Interviewer: The binder, a nanobody, covers a surface of strands and loops on the pilus assembly protein PilZ from Mesoaciditogaceae.

The target is: MAYFFEEVDINHIKPGLPLKIEVSSTNEFSGGEFKSTVDDIQGDLLKAGMPSLKGRFVPIPIGMMARISAVDQSSVYVFYASVLSNGEENGMTVTTFKLRSTIRRVQRRRFLRFEFIMNGTLKVAGTDQVYDFMTKDISAGGLRILMKANVDPGQIVLVTLDIDENLKLHDQQSQIVRKNDVESSELSEYGLTFLNMTSSFEDRMTRFVFKLELKSRGGKDD

The starting binder is: EVQLVESGGGLVQAGGSLRLSCAASGFFFGFGITTWYRQAPGKEREWVAAIDTKGKTTYADSVKGRFTISRDNSKNTVYLQMNSLKPEDTAVYYCNVLEEVIFVDYPSYWGQGTQVTVSS

Backbone model:
């Protein structure tokens, strides 16, 4: 959707930017979220510090596709790249990626997620199955939640959640996007998106997210 | 820009098979949930099958055992293999992707659909 992104050129990806590197799981490699930093970028090649997880360098297998986010003070850039090599340059461990997509700059207003901890309920559409959940974070269009449930990605659900005094969801139609098992837990983490948002709903969610942004900057209503 | 294109639809006799494809540009299927939906005339759009980022598949009860969703990451394509087709499977089939981006909601992308017609 053009509303979420705009395409930008490679010049926006500068040395020193922090990177988040997501790799899908395969049977041979457990995917996850890795950290790195841009070393250099020339043409369609990105050189980065070797990705790390929990403080340890991980040589991601050659040929793996990654979704990479580069973050600067004002913008987030998202793109896809594949691993070409893992090695050492000037005494530093590096990974070289080949760009496999254009670079998309994230539209600021629609893209803020904030830690948000609240209890809610979720009903599987067309059934009597109801589950309790706890949120982890919120954005203008979705939630990340924890719950013990028999729900799978693709299913339509109805969300009831008191987000704020003036923003209460009752049976808000949503779709499950992601399910991750939590190690050593009966809970799973779910990503969900709100469906069929009206202009009024979008406006109210946007105002709520803006209020959270002000609180995060130390702004207070006096 | 993300674009999704479905193909492989057509006319088939009951009991036959078709394989639908959804090809993507600007997006890689391993980084989102891909769902096949279908819509028959006069009916609401319904989900058919989904495949998540880990390759786990789920199916609507009406198609379990007959349809198989799969993904080929090297071709950046998702497939729906439809076997033992019934006239009730007649519909326009749509590919949908929900992408999770680190700092955004789950943007939704739709293809234009491909017609499947199953004759008795």

Designer: Every structure and binding outcome here is computed, not measured. Numbering is sequential along each chain, with no antibody scheme. Each round alters the parent, the best design so far. Substituted residues are the binder's, and their contact partners are the target's.

Interviewer: Ile102 touches target Lys20, and Val104 touches Val106 and Phe111. Is it true that Ile102Asn/Val104Ile would leave binding unaffected?

Designer: Yes, predicted binding is essentially unaffected, so the parent stays. Asn102 grazes Arg113, while Ile104 meets Arg113, Ile138, Ser139, Gly142 and Leu143. The loop seems to trade one set of contacts for another.

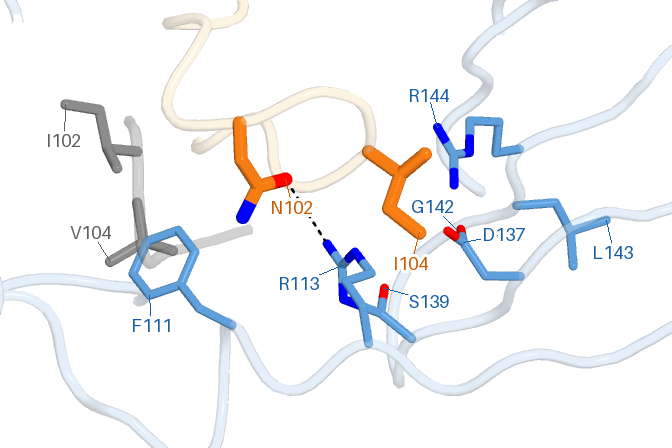
Ile102Asn/Val104Ile, with the parent overlaid on the new pose, old side chains gray, new ones orange, and target residues including Arg113 and Ser139 blue. The close-ups each come from a single predicted structure, whose polar contacts are dashed; the discussion ignores those that don't recur across predictions.

Interviewer: Phe31, in CDR1, lies against Glu22, Met65, Ala66, Arg67 and Tyr80. Tyr109 brushes Met1, Phe5 and Arg104. Does Phe31Tyr/Tyr109Phe strengthen binding?

Designer: No, predicted binding gets weaker. Tyr31 hydrogen-bonds to the backbones of Glu22 and Met65, and Phe109 rests on Phe5, which binder Val101 leaves. Burying a hydroxyl may cost more than those bonds repay, but either substitution could be responsible.

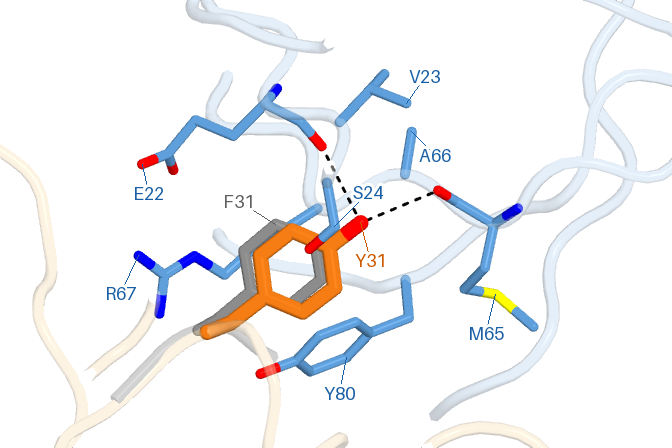
Phe31Tyr beside target Glu22, Met65, Arg67 and Tyr80.

Interviewer: Gly30 just reaches Ser24, and Lys54 has no consistent partner. Is Gly30Lys/Lys54Tyr likely to harm binding?

Designer: Yes, it is predicted to be very harmful. No reliable pose emerges, so contacts cannot explain why. Position 30 may need glycine's small size or flexibility.

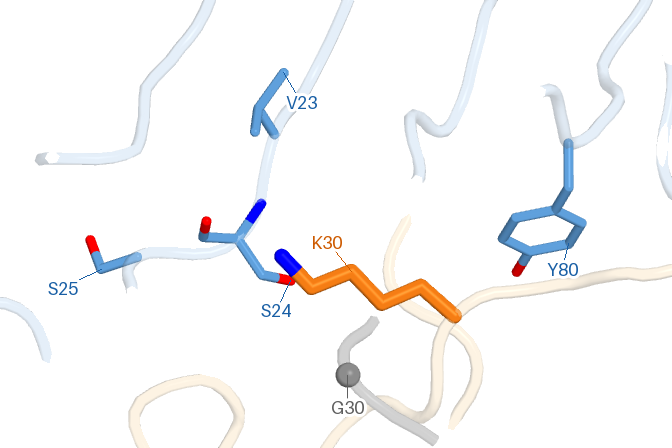
Gly30Lys overlaid on the parent's pose, near target Ser24 and Tyr80.

Interviewer: In CDR3, Val101 touches Phe5 and Val78, and Val104 still touches Val106 and Phe111. What is your best estimate: does Val101Ile/Val104Asp strengthen, weaken or preserve binding?

Designer: It strengthens binding, by this prediction, and becomes the parent. Ile101 skims Phe5 and Arg67, and Asp104 lightly touches Arg109, Arg113 and Arg178. A negative charge plausibly suits those arginines, though the substitutions are not separated here.

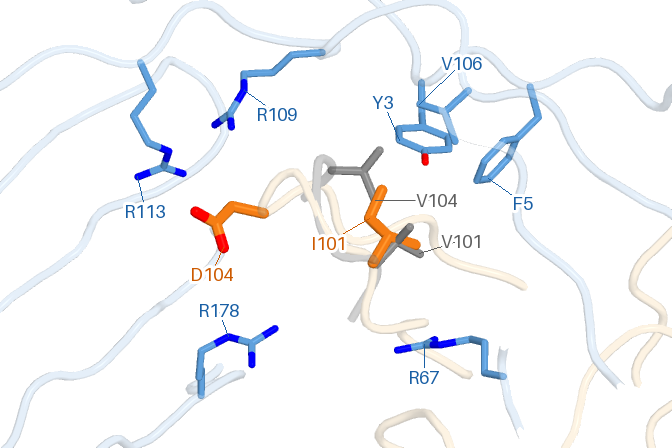
Val101Ile/Val104Asp with target Phe5, Arg109, Arg113 and Arg178.

Interviewer: Ile102 now rests on Ser69. Would Ile102Phe leave binding unaffected?

Designer: Yes, essentially, in the prediction, and the parent stays. Phe102 lies against Val106 and Arg109, so the ring apparently fits without adding an advantage.

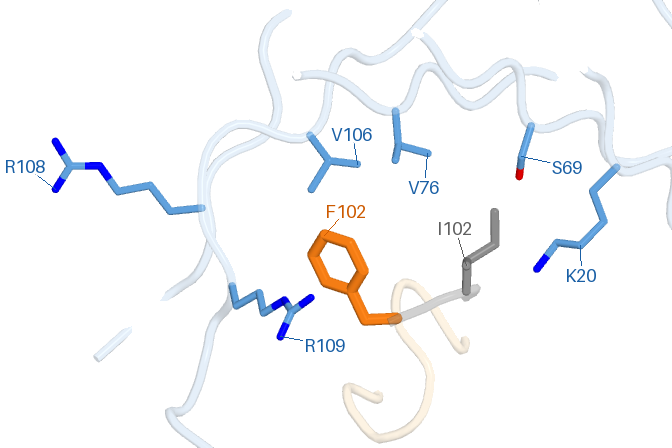
Ile102Phe with target Ser69, Val106 and Arg109.

Interviewer: Phe28, in CDR1, sits against Met65, Tyr80 and Arg100. Does Phe28Tyr strengthen binding?

Designer: Yes, modelled binding strengthens, making this the parent. Tyr28 keeps those contacts and hydrogen-bonds to the backbone of Arg100. The hydroxyl probably adds an anchor without disturbing the ring.

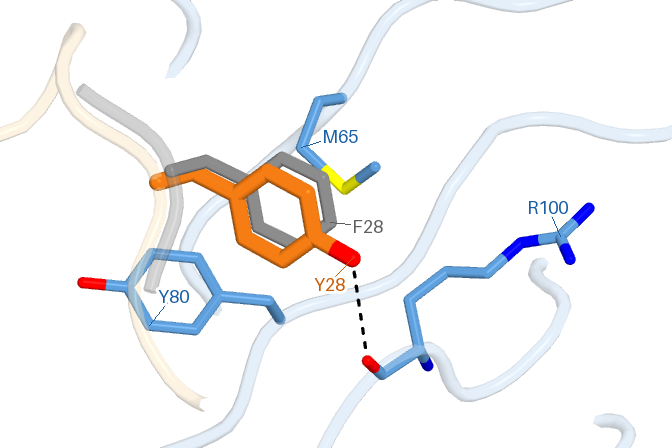
Phe28Tyr with target Met65, Tyr80 and Arg100.

Interviewer: Glu100's backbone hydrogen-bonds to Arg67, and Tyr106 covers Val177. Is Glu100Tyr/Tyr106Asp likely to be harmful?

Designer: Yes, the predicted harm is large. Tyr100 reaches Val177, but the Arg67 bond goes and Asp106 finds no stable partner. Removing an acid near target arginines and moving a ring off a hydrophobic spot could both contribute.

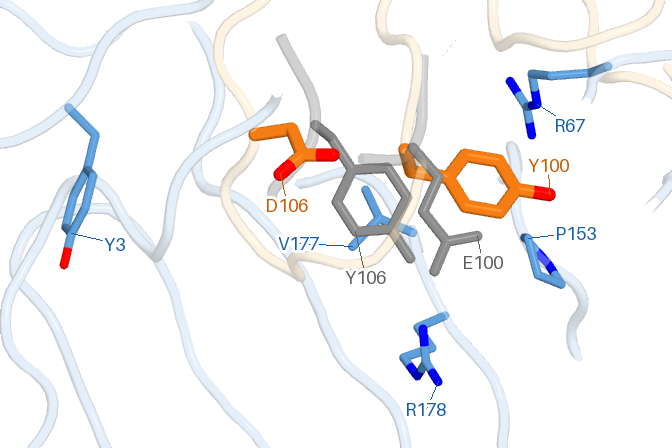
Glu100Tyr/Tyr106Asp with target Arg67, Val177 and Arg178.

Interviewer: Ile33 touches Gly154 and Val177. Phe103 touches Val106 and Arg109, with a backbone bond to the latter. Would you estimate that Ile33Leu/Phe103Asp strengthens, weakens or preserves binding?

Designer: It strengthens computed binding, and both substitutions enter the parent. Leu33 adds Pro153 and Gln175 to its contacts, while Asp103 keeps the backbone bond and forms a salt bridge with Lys20. Broader packing, charge pairing or both may explain the gain.

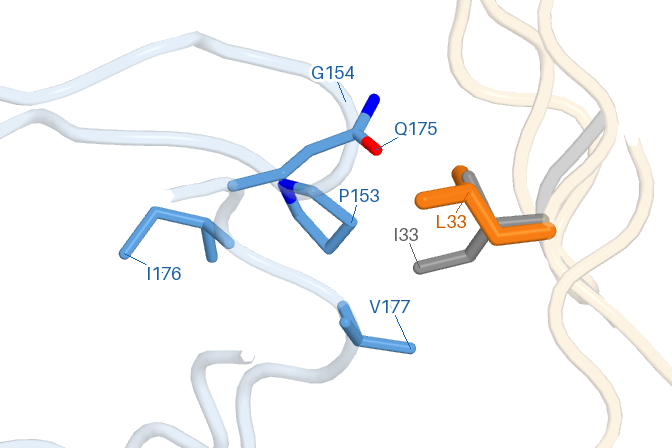
Ile33Leu with target Pro153, Gly154, Gln175 and Val177.

Interviewer: Thr58, in CDR2, leans on Gln155. Is it true that Thr58Val would leave binding unaffected?

Designer: Yes, predicted binding hardly moves, so threonine stays. Val58 touches Gly154 and Gln155. The two side chains are similar in shape, suggesting the hydroxyl is dispensable.

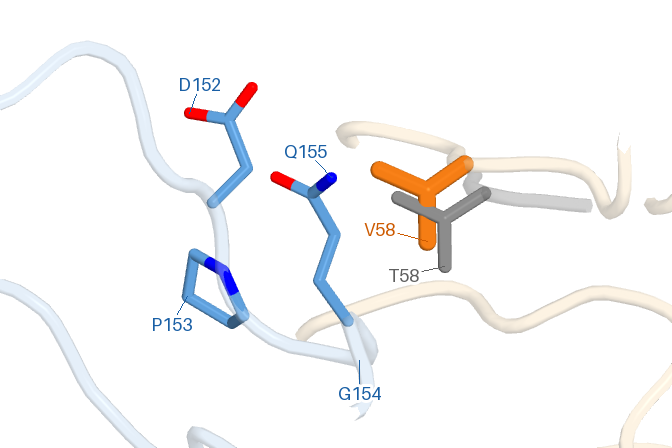
Thr58Val with target Gly154 and Gln155.

Interviewer: Asp52, also in CDR2, touches Pro153. Does Asp52Met strengthen binding?

Designer: No, predicted binding gets far weaker. Met52 still touches Pro153, so local contacts do not explain the drop. Elsewhere, binder Leu98 loses its packing on Val177, and Asp104 on Arg113, perhaps because the longer side chain shifts the fit.

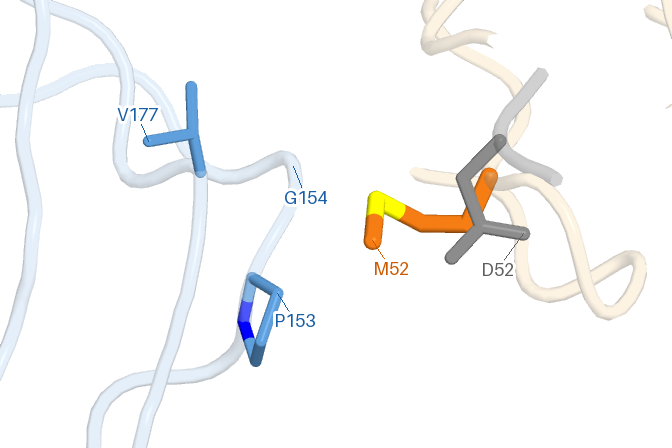
Asp52Met with target Pro153, Gly154 and Val177.

Interviewer: Ile101 now contacts Tyr3, Phe5 and Val106. Is the reversal Ile101Val likely to be harmful?

Designer: No, it is expected to be neutral, and the parent stays. Val101 touches Tyr3 and Val78, with a backbone bond to Tyr3. This hints that Asp104 drove their earlier joint gain, although the parent has since changed.

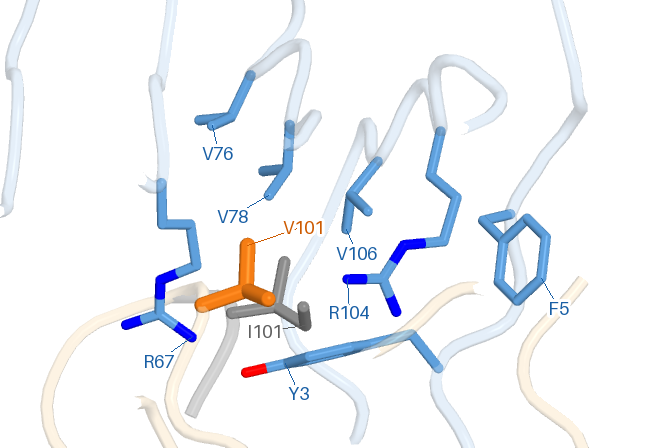
Ile101Val with target Tyr3, Phe5, Val78 and Val106.

Interviewer: Tyr28 rests on Met65 and Tyr80. By your best estimate, does Tyr28Arg strengthen, weaken or preserve binding?

Designer: It greatly weakens binding, by this prediction, and the binder cannot be placed with confidence. A flexible, charged side chain probably replaces the ring poorly on this hydrophobic patch, especially near target Arg100.

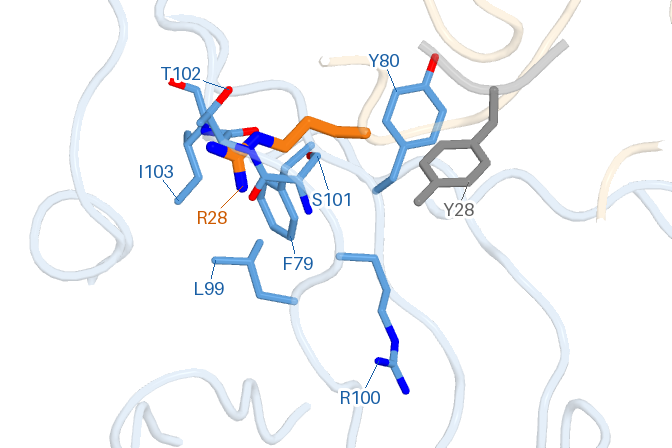
Tyr28Arg overlaid on the parent's pose, near target Tyr80 and Arg100.

Interviewer: Thr58 touches Gln155, and Pro107 touches Tyr3. Would Thr58Val/Pro107Ile leave binding unaffected?

Designer: Yes, modelled binding is about the same, and neither is kept. Val58 again adds Gly154, and Ile107 still meets Tyr3, so proline's rigidity seems unnecessary there.

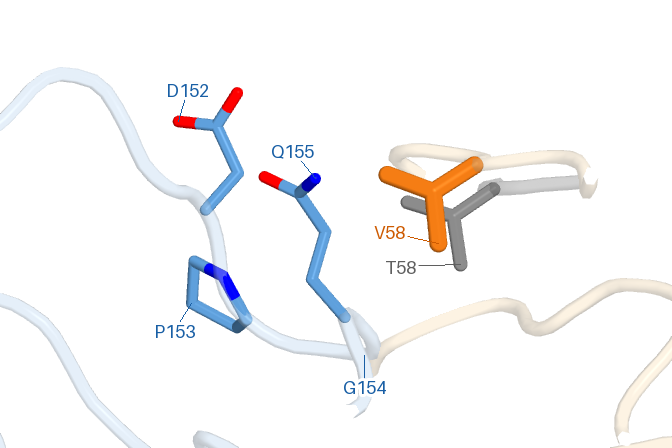
Thr58Val with target Asp152, Pro153, Gly154 and Gln155.

Interviewer: Returning to Tyr28 on Met65 and Tyr80, does Tyr28Asn strengthen binding?

Designer: No, predicted binding gets much weaker. Asn28 touches Tyr80 and makes a backbone bond to it, but loses Met65. A small polar group apparently cannot replace the ring's broad surface.

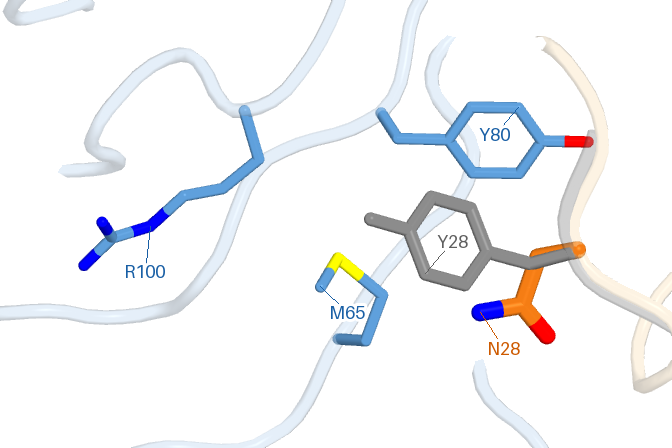
Tyr28Asn with target Met65, Tyr80 and Arg100.

Interviewer: Tyr28 has those same partners, and Ile102 now touches Val106 and Arg109. Is Tyr28Ile/Ile102Pro likely to be harmful?

Designer: Yes, it is predicted to be harmful. Ile28 retains Met65 and Tyr80, while Pro102 moves to Lys20 and Ser69. Isoleucine may fit less well than a flat ring, or proline may constrain CDR3.

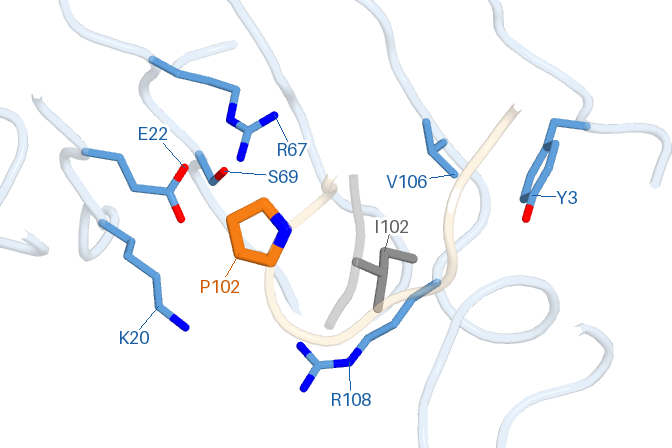
Ile102Pro with target Lys20, Ser69 and Val106.

Interviewer: Asp105 touches Tyr3 and holds Arg110 through a salt bridge and a bond to its backbone. With Tyr28 still on Met65 and Tyr80, would you estimate that Tyr28Ser/Asp105Gln strengthens, weakens or preserves binding?

Designer: It weakens computed binding. Ser28 keeps only Tyr80, Gln105 keeps only Tyr3, and binder Phe31 loses Met65 and Ala66. Both the missing ring and the missing charge could matter.

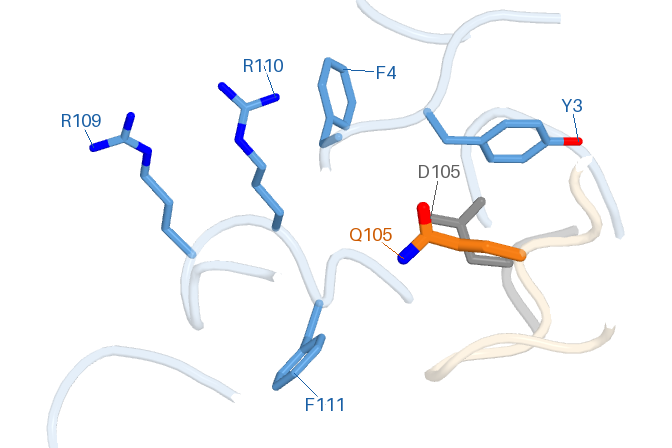
Asp105Gln with target Tyr3 and Arg110.

Interviewer: Which design comes out best overall?

Designer: The one carrying Phe28Tyr/Ile33Leu/Val101Ile/Phe103Asp/Val104Asp. It is predicted to bind far better than the start, with a confidently modelled interface.

Its sequence is: EVQLVESGGGLVQAGGSLRLSCAASGFYFGFGLTTWYRQAPGKEREWVAAIDTKGKTTYADSVKGRFTISRDNSKNTVYLQMNSLKPEDTAVYYCNVLEEIIDDDYPSYWGQGTQVTVSS

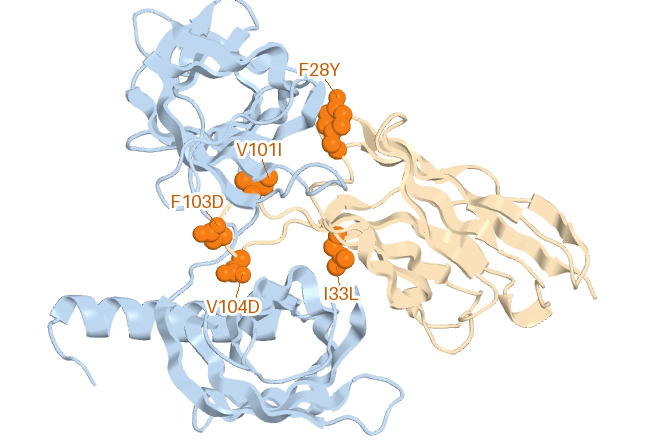
The whole final complex, with the target pale blue, the binder pale orange and side chains that differ from the start as orange spheres.

Interviewer: What does this target want from a binder?

Designer: The predictions favor aromatic rings at binder positions 28 and 31, against target Met65 and Tyr80, with tyrosine the best residue tried at 28. They also favor hydrophobic cover for target Val177, supplied by Leu33, Leu98 and Tyr106.

In CDR3 they favor acids facing the target's basic side chains. Binder Glu99 pairs with Arg67 and Arg104, Glu100 with Arg178, Asp103 with Lys20, Asp104 with Arg144 and Arg178 despite nearby target Asp137, and Asp105 with Arg110. Binder positions 58, 101, 102 and 107 tolerate some variation.

The predictions argue against losing the ring at 28 or putting methionine at 52. The pairs Gly30Lys/Lys54Tyr, Glu100Tyr/Tyr106Asp and, less severely, Phe31Tyr/Tyr109Phe are also disfavored, though the blame within each pair remains unresolved.